Interviewer: The target is a DUF488 domain-containing protein from an unclassified Mesosutterella: MASHQILMQRIYDSERLPGCRVLVDRLWPRGVKKEAAALDLWAKDATPSSALRIWYHSHPEEFKDFSERYLEELRANPKASEFASWCREKLETEDVILLFATRKKENHIQVLKAWLEEKLSGAA

The starting nanobody, numbered sequentially along its chain, is: QVQLVESGGGLVQAGGSLRLSCAASGSISRFPSVGWYRQAPGKQRELVAAIDNRDRANYADSVKGRFTLSRDNAKNTVYLQMNSLKPEDTAVYYCNVEGRRDYWGQGTQVTVSS

Here is the predicted structure of the unmutated complex.
């Protein structure tokens, strides 16, 4: 069993979780200086497409449909598979902290985290 | 590889219209996102409109009802019809295609005078 976990934290939180710091927003968060963010990776290529993101902005009640569409994007995206492999390697020695800006509870990071956990729980 | 070339920008009076075009060097019909971003001086680049692989267009709140995004798959071209232009629409407009890689045009300037 892996002793390290994939965790979620808003990038604006003042108390930082220890671990590998990964930004999982497509656009850079407002008011965050790059040096201050102390990122190990900006995984923007594993985030929802712009069309899906702007669609969900206009349809916030449709989290189930958003999630299904985002999972389809993740399955078809070789950059997402590369990101999953990167996470597998990092989890051998530390937690992976998925950083994001949104305050919405039903967000793409939940979908990404679940997808990563499923990818990584299967035999490599 | 997909190369993107924007055209149709320029200077227009408030209340006027412009039509931006983005010609792609290959098929863009299967990409999950094709659309336009814009960046005004001193501001962050923002998404204006995007169309998905099923031709469903969505718009930023600031442009809804004034801008129309369309795609001509036979010409591998996406269009942004911009009506009722306002000075705050002044920006460089960038064509964007997202798939296995992100592709960007060089940008076309739109200036709306008051």

Designer: All structures and binding outcomes here are computed predictions, not measurements.

Interviewer: The first variant is P32E, in the binder's CDR1, where the proline rests against target S49. Does predicted binding improve over the start?

Designer: No, it declines sharply, and the model cannot place the binder reliably. Glutamate adds length and charge while removing proline's backbone constraint, but which matters is unclear. The start remains the parent sequence.

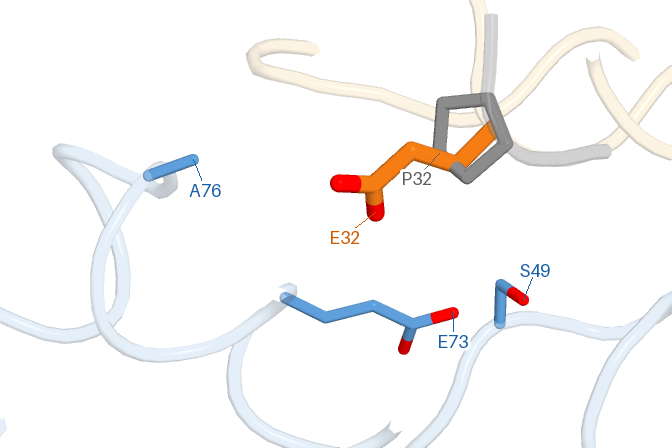
P32E near target S49, E73 and A76, with the old side chain gray, the new one orange and target residues blue. The close-ups each come from a single predicted structure, whose polar contacts are dashed; the text goes by what most predictions agree on, which may be fewer bonds.

Interviewer: In CDR3, R100 lies against target P78. Would R100S compromise the binder's hold?

Designer: Unlikely; the hold is predicted to tighten. Serine only brushes target D45, N77, P78 and K79. A small, neutral side chain may fit here more easily than a long, positive one, especially near target K79. R100S joins the parent sequence.

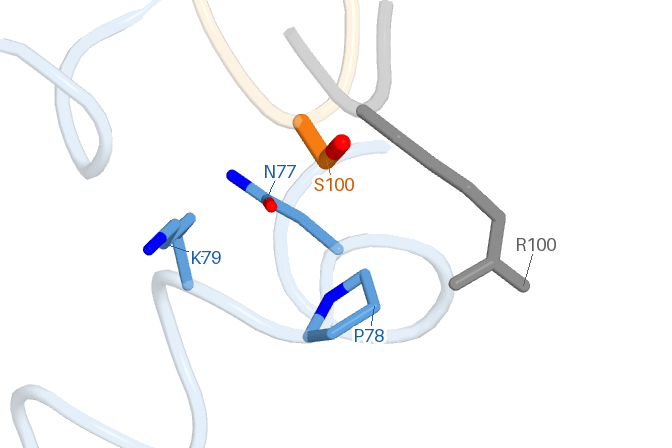
R100S with target N77, P78 and K79.

Interviewer: In CDR2, A50 sits against target A51, while Y59 grazes target I54. What does A50L+Y59W do to target engagement?

Designer: Probably much weaker engagement, with no dependable placement of the binder. Both side chains grow, and leucine might crowd the helix that alanine fits against, though their effects cannot be separated. Neither is kept.

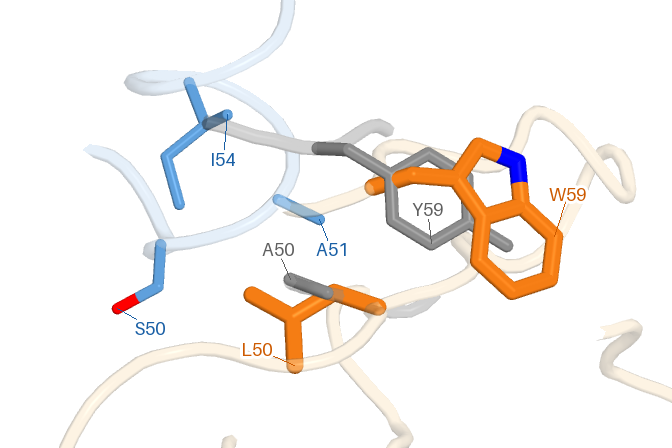
A50L+Y59W with target S50, A51 and I54.

Interviewer: Also in CDR2, D52 lightly touches target A51, and R54 target E72. Does D52W+R54N bind better than the parent sequence?

Designer: No, predicted binding is far worse. The binder sits differently, with W52 against target L52, R69 and E73 and hydrogen bonding to that glutamate; N54 still skims target E72. The tryptophan's contacts may come at the cost of a better overall fit. The parent sequence stands.

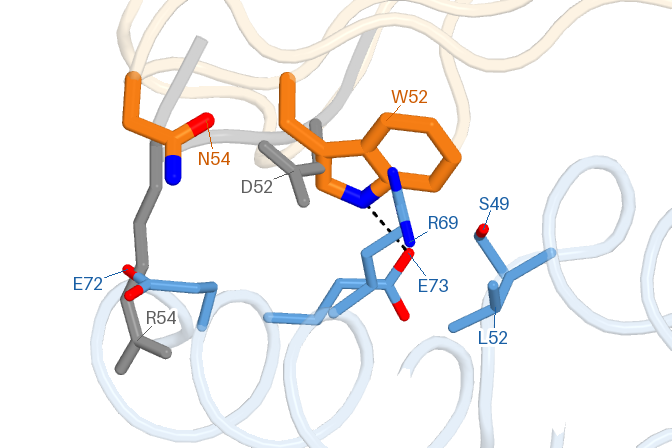
D52W+R54N with target L52, R69, E72 and E73, the old binder laid onto the new pose.

Interviewer: A50T+Y59Q replaces the binder residues that meet target A51 and graze target I54. Is the hold likely to suffer?

Designer: Yes, severely, in the prediction. Both new residues keep those contacts, and P32 reaches target E73. However, framework residues Y37 and L47 lose their packing against target S50, and Y37 its hydrogen bond to target R53. Branched threonine could be nudging the helix away, but glutamine may contribute too. The pair is dropped.

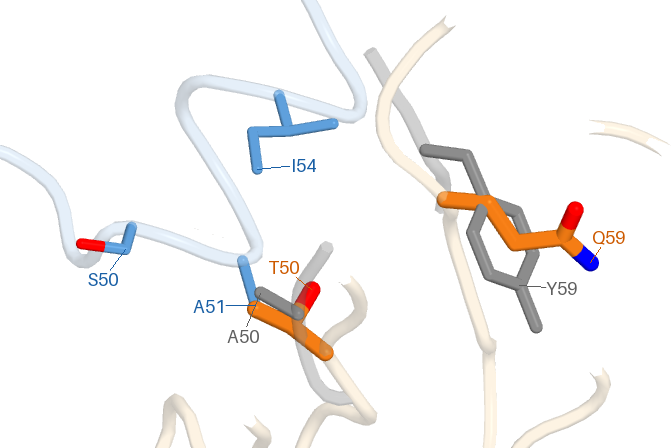
A50T+Y59Q with target S50, A51 and I54.

Interviewer: P32 contacts target S49, and R56 in CDR2 sits near the like charge of target R69. What is the forecast for P32D+R56N?

Designer: Probably no change in engagement, so the parent sequence stays. N56 has no lasting target contact, but D32 presses against the negative target E73, and binder R54 now approaches target R69. Relief of one repulsion may be offset by new ones. Since aspartate is tolerated in this pair, negative charge alone may not explain P32E.

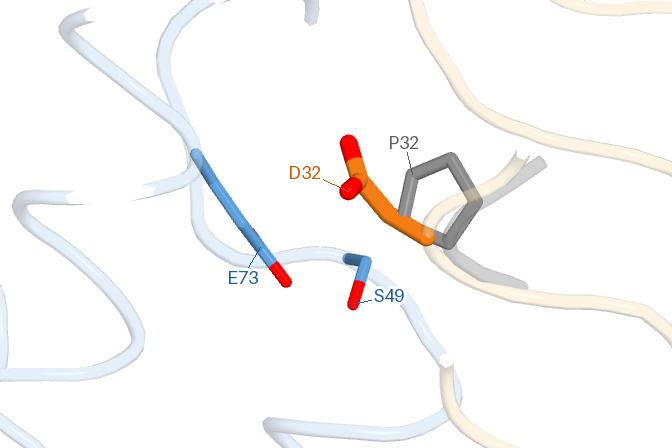
P32D with target S49 and E73.

Interviewer: R56F+N96D replaces that arginine near target R69 and a CDR3 asparagine that grazes target S50. Is binding improved?

Designer: No, it is predicted to fall steeply, and no reliable complex emerges. Losing R56 is tolerated in the previous variant, so the trouble may be the aromatic ring or a new charge near binder E98. Neither replacement carries forward.

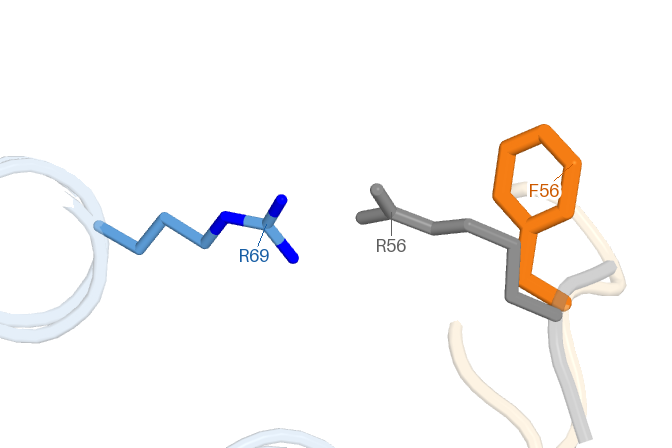
R56F with target R69.

Interviewer: Binder S100 only brushes target D45, N77, P78 and K79. Would S100F loosen the hold?

Designer: Yes, it probably would. Phenylalanine leans on target P78, as the original arginine does, and both fare worse than serine. This suggests that bulk against that proline is unhelpful, whether charged or hydrophobic. Serine stays.

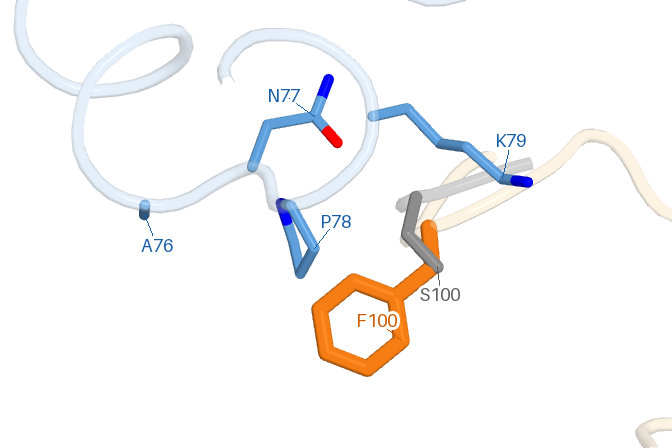
S100F with target A76, N77, P78 and K79.

Interviewer: N58, in CDR2, nestles against target I54 and W55. How should N58G affect engagement?

Designer: Probably very little. Glycine hardly reaches either residue. S33 and Y37 lose packing against target S50, and Y37 its hydrogen bond to target R53, while P32 gains target E73 and R56 packs against target R69. These shifts may balance out, so the loss of those Y37 contacts need not be costly by itself. The parent sequence keeps N58.

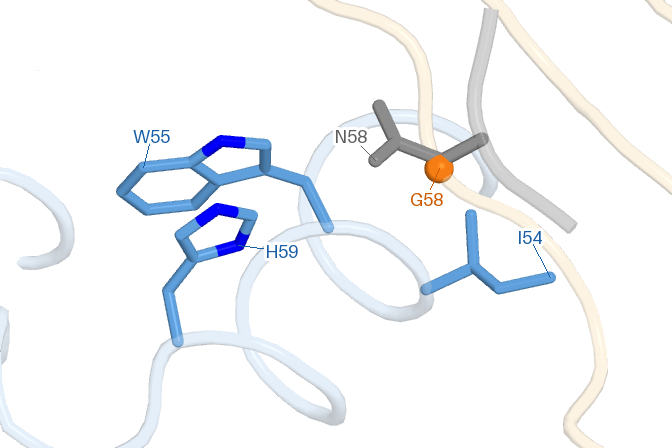
N58G with target I54, W55 and H59.

Interviewer: Binder Y59 grazes target I54, and G99 in CDR3 grazes target N77. Does Y59L+G99Q improve on the parent sequence?

Designer: No, modelled binding drops a long way, and the pair is discarded. L59 skims target I54, and Q99 target A76 and N77. Contacts at P32, R56 and Y37 shift as with N58G, but here E98 also loses its packing against target R26, which may matter. Every variant replacing Y59 fares badly, though always with a second replacement.

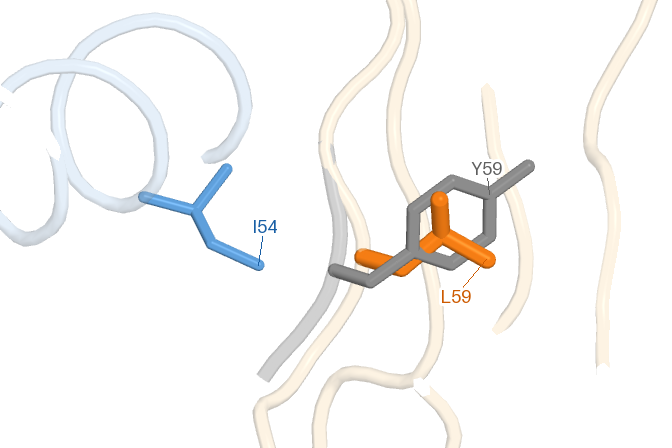
Y59L with target I54.

Interviewer: F31, in CDR1, has no persistent target contact, and G99 just reaches target N77. Would F31W+G99N compromise the hold?

Designer: Unlikely; the prediction is a firmer hold. Neither new residue touches the target consistently. Framework Q44 picks up packing against target R30, while P32 leaves target S49. The contacts do not clearly explain the gain; a change in loop shape is possible. Both replacements enter the parent sequence, with neither credited alone.

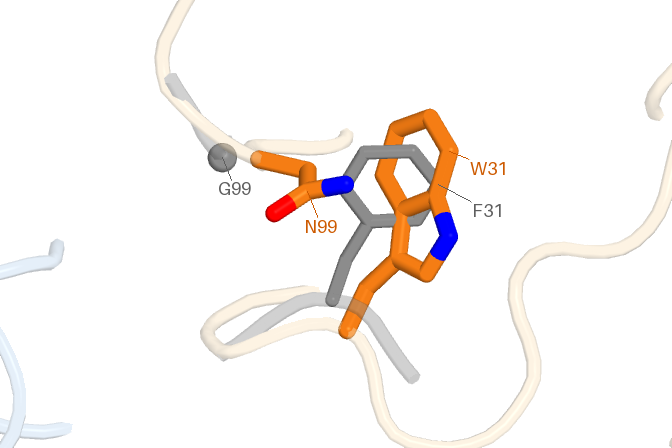
G99N+F31W, with no target residue close enough to be drawn.

Interviewer: In this parent sequence, S100 hydrogen bonds to target N77. S33, in CDR1, fits against target S50 and A51 and hydrogen bonds to the A51 backbone. What do you expect from S33Y+S100Y?

Designer: Far weaker predicted engagement, without a trustworthy binding position. Tyrosine retains a hydroxyl but carries it much farther out, so either serine's hydrogen bond could be lost. The pair is set aside.

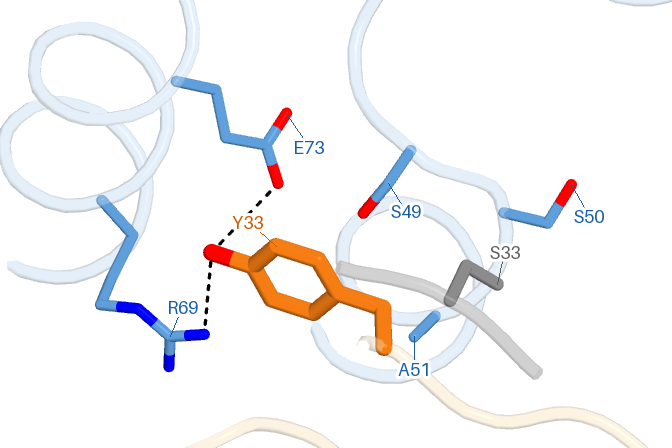
S33Y with target S49, S50, A51, R69 and E73.

Interviewer: Take S33Y alone, replacing the serine against target S50 and A51. Is binding better than with the parent sequence?

Designer: No, the predicted decline is again large, and the binder has no clear placement. This replacement is therefore sufficient for a heavy loss. The start of the target helix apparently leaves too little room for a ring, and S33 is retained.

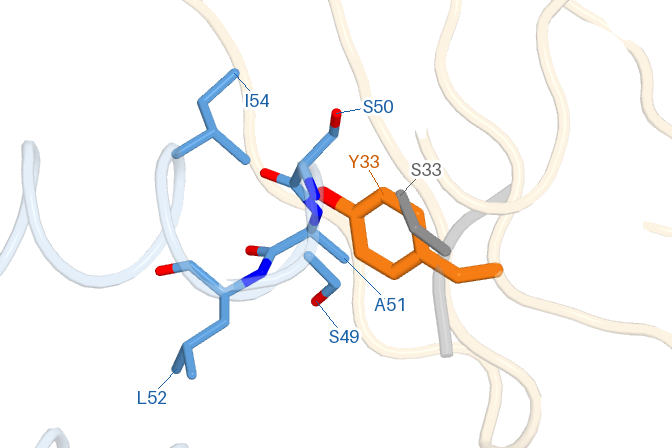
S33Y laid onto the earlier design's pose, with target S49, S50, A51, L52 and I54.

Interviewer: In CDR3, E98 contacts target R26 and S50, forming a salt bridge with the arginine and hydrogen bonds to the serine and its backbone. Would E98D put the hold at risk?

Designer: Yes, a large loss is predicted, and the model finds no convincing arrangement. Aspartate preserves the charge but is one methylene shorter, probably too short to serve both partners. Glutamate stays.

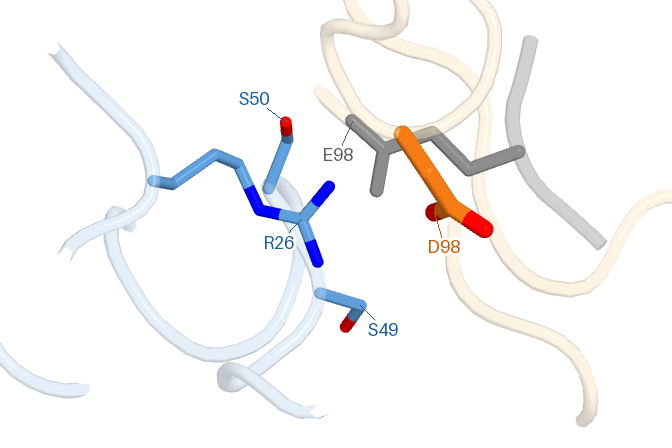
E98D with target R26, S49 and S50.

Interviewer: Binder D52 now grazes target A51 and R69, while N58 lies against target I54 and W55. What follows from D52I+N58V?

Designer: Probably a much weaker interaction, with the binder's position uncertain. Both polar residues become branched and hydrophobic, which might crowd the helix or disturb CDR2. Position 58 tolerates glycine, but that does not clear valine, so the cause is unresolved. Neither is adopted.

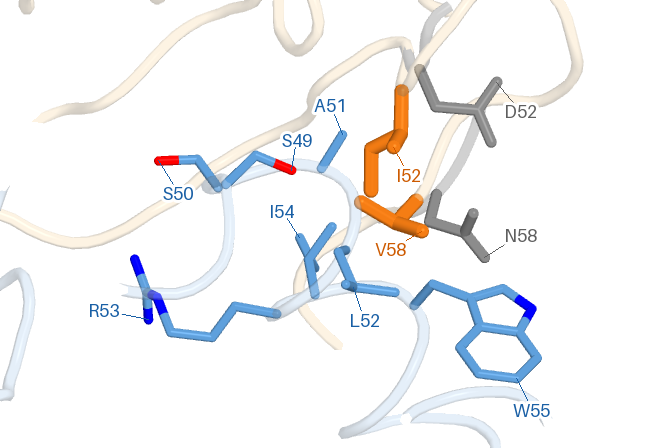
D52I+N58V laid onto the earlier design's pose, with target A51, L52, R53, I54 and W55.

Interviewer: S33R replaces the binder serine that touches target S50 and bonds to the backbone of target A51. Does it improve binding?

Designer: No, binding is expected to decline greatly, and no credible complex forms in the model. Flexible, charged arginine fares as badly as aromatic tyrosine, pointing to their size and the loss of serine's close hydrogen bond as likely causes. The parent sequence is unchanged.

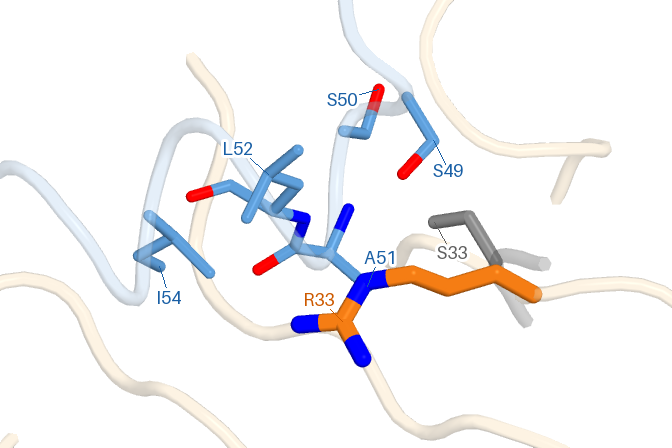
S33R laid onto the earlier design's pose, with target S49, S50, A51, L52 and I54.

Interviewer: Which design comes out best overall?

Designer: The one carrying F31W+G99N+R100S. It is predicted to bind far better than the start, with moderate confidence in the modelled interface.

Its sequence is: QVQLVESGGGLVQAGGSLRLSCAASGSISRWPSVGWYRQAPGKQRELVAAIDNRDRANYADSVKGRFTLSRDNAKNTVYLQMNSLKPEDTAVYYCNVENSRDYWGQGTQVTVSS

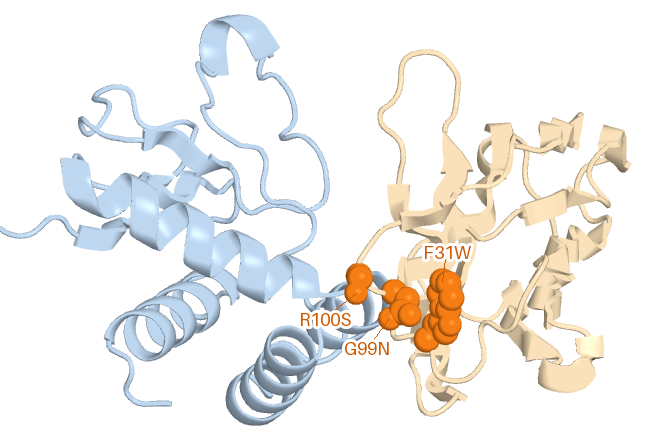
The final complex, with the target pale blue, the binder pale orange and side chains that differ from the start as orange spheres.

Interviewer: What does this target want from a binder?

Designer: The predictions favor a close fit around the helix beginning at target S50 and A51. The clearest preferences are a small hydrogen-bonding serine at binder position 33, and glutamate at 98, long enough to link target R26 and S50.

Around these, binder Y37 and L47 lie against the helix, with A50 facing target A51. Binder D102 forms salt bridges with target R26 and K44, while Q44 meets target R30 and K64 hydrogen bonds to target S58. These contacts support the model, but their individual importance is untested. Binder N58 covers target I54 and W55, although its side chain appears dispensable.

At binder position 100, the predictions favor small, polar serine, which can bond to target N77. W31 and N99 are favored as a pair, perhaps indirectly.

They argue against bulk at binder positions 33 and 100, a shorter acid at 98, and glutamate at 32. Enlarging A50 or replacing D52 or Y59 also looks risky, though that evidence comes only from paired replacements.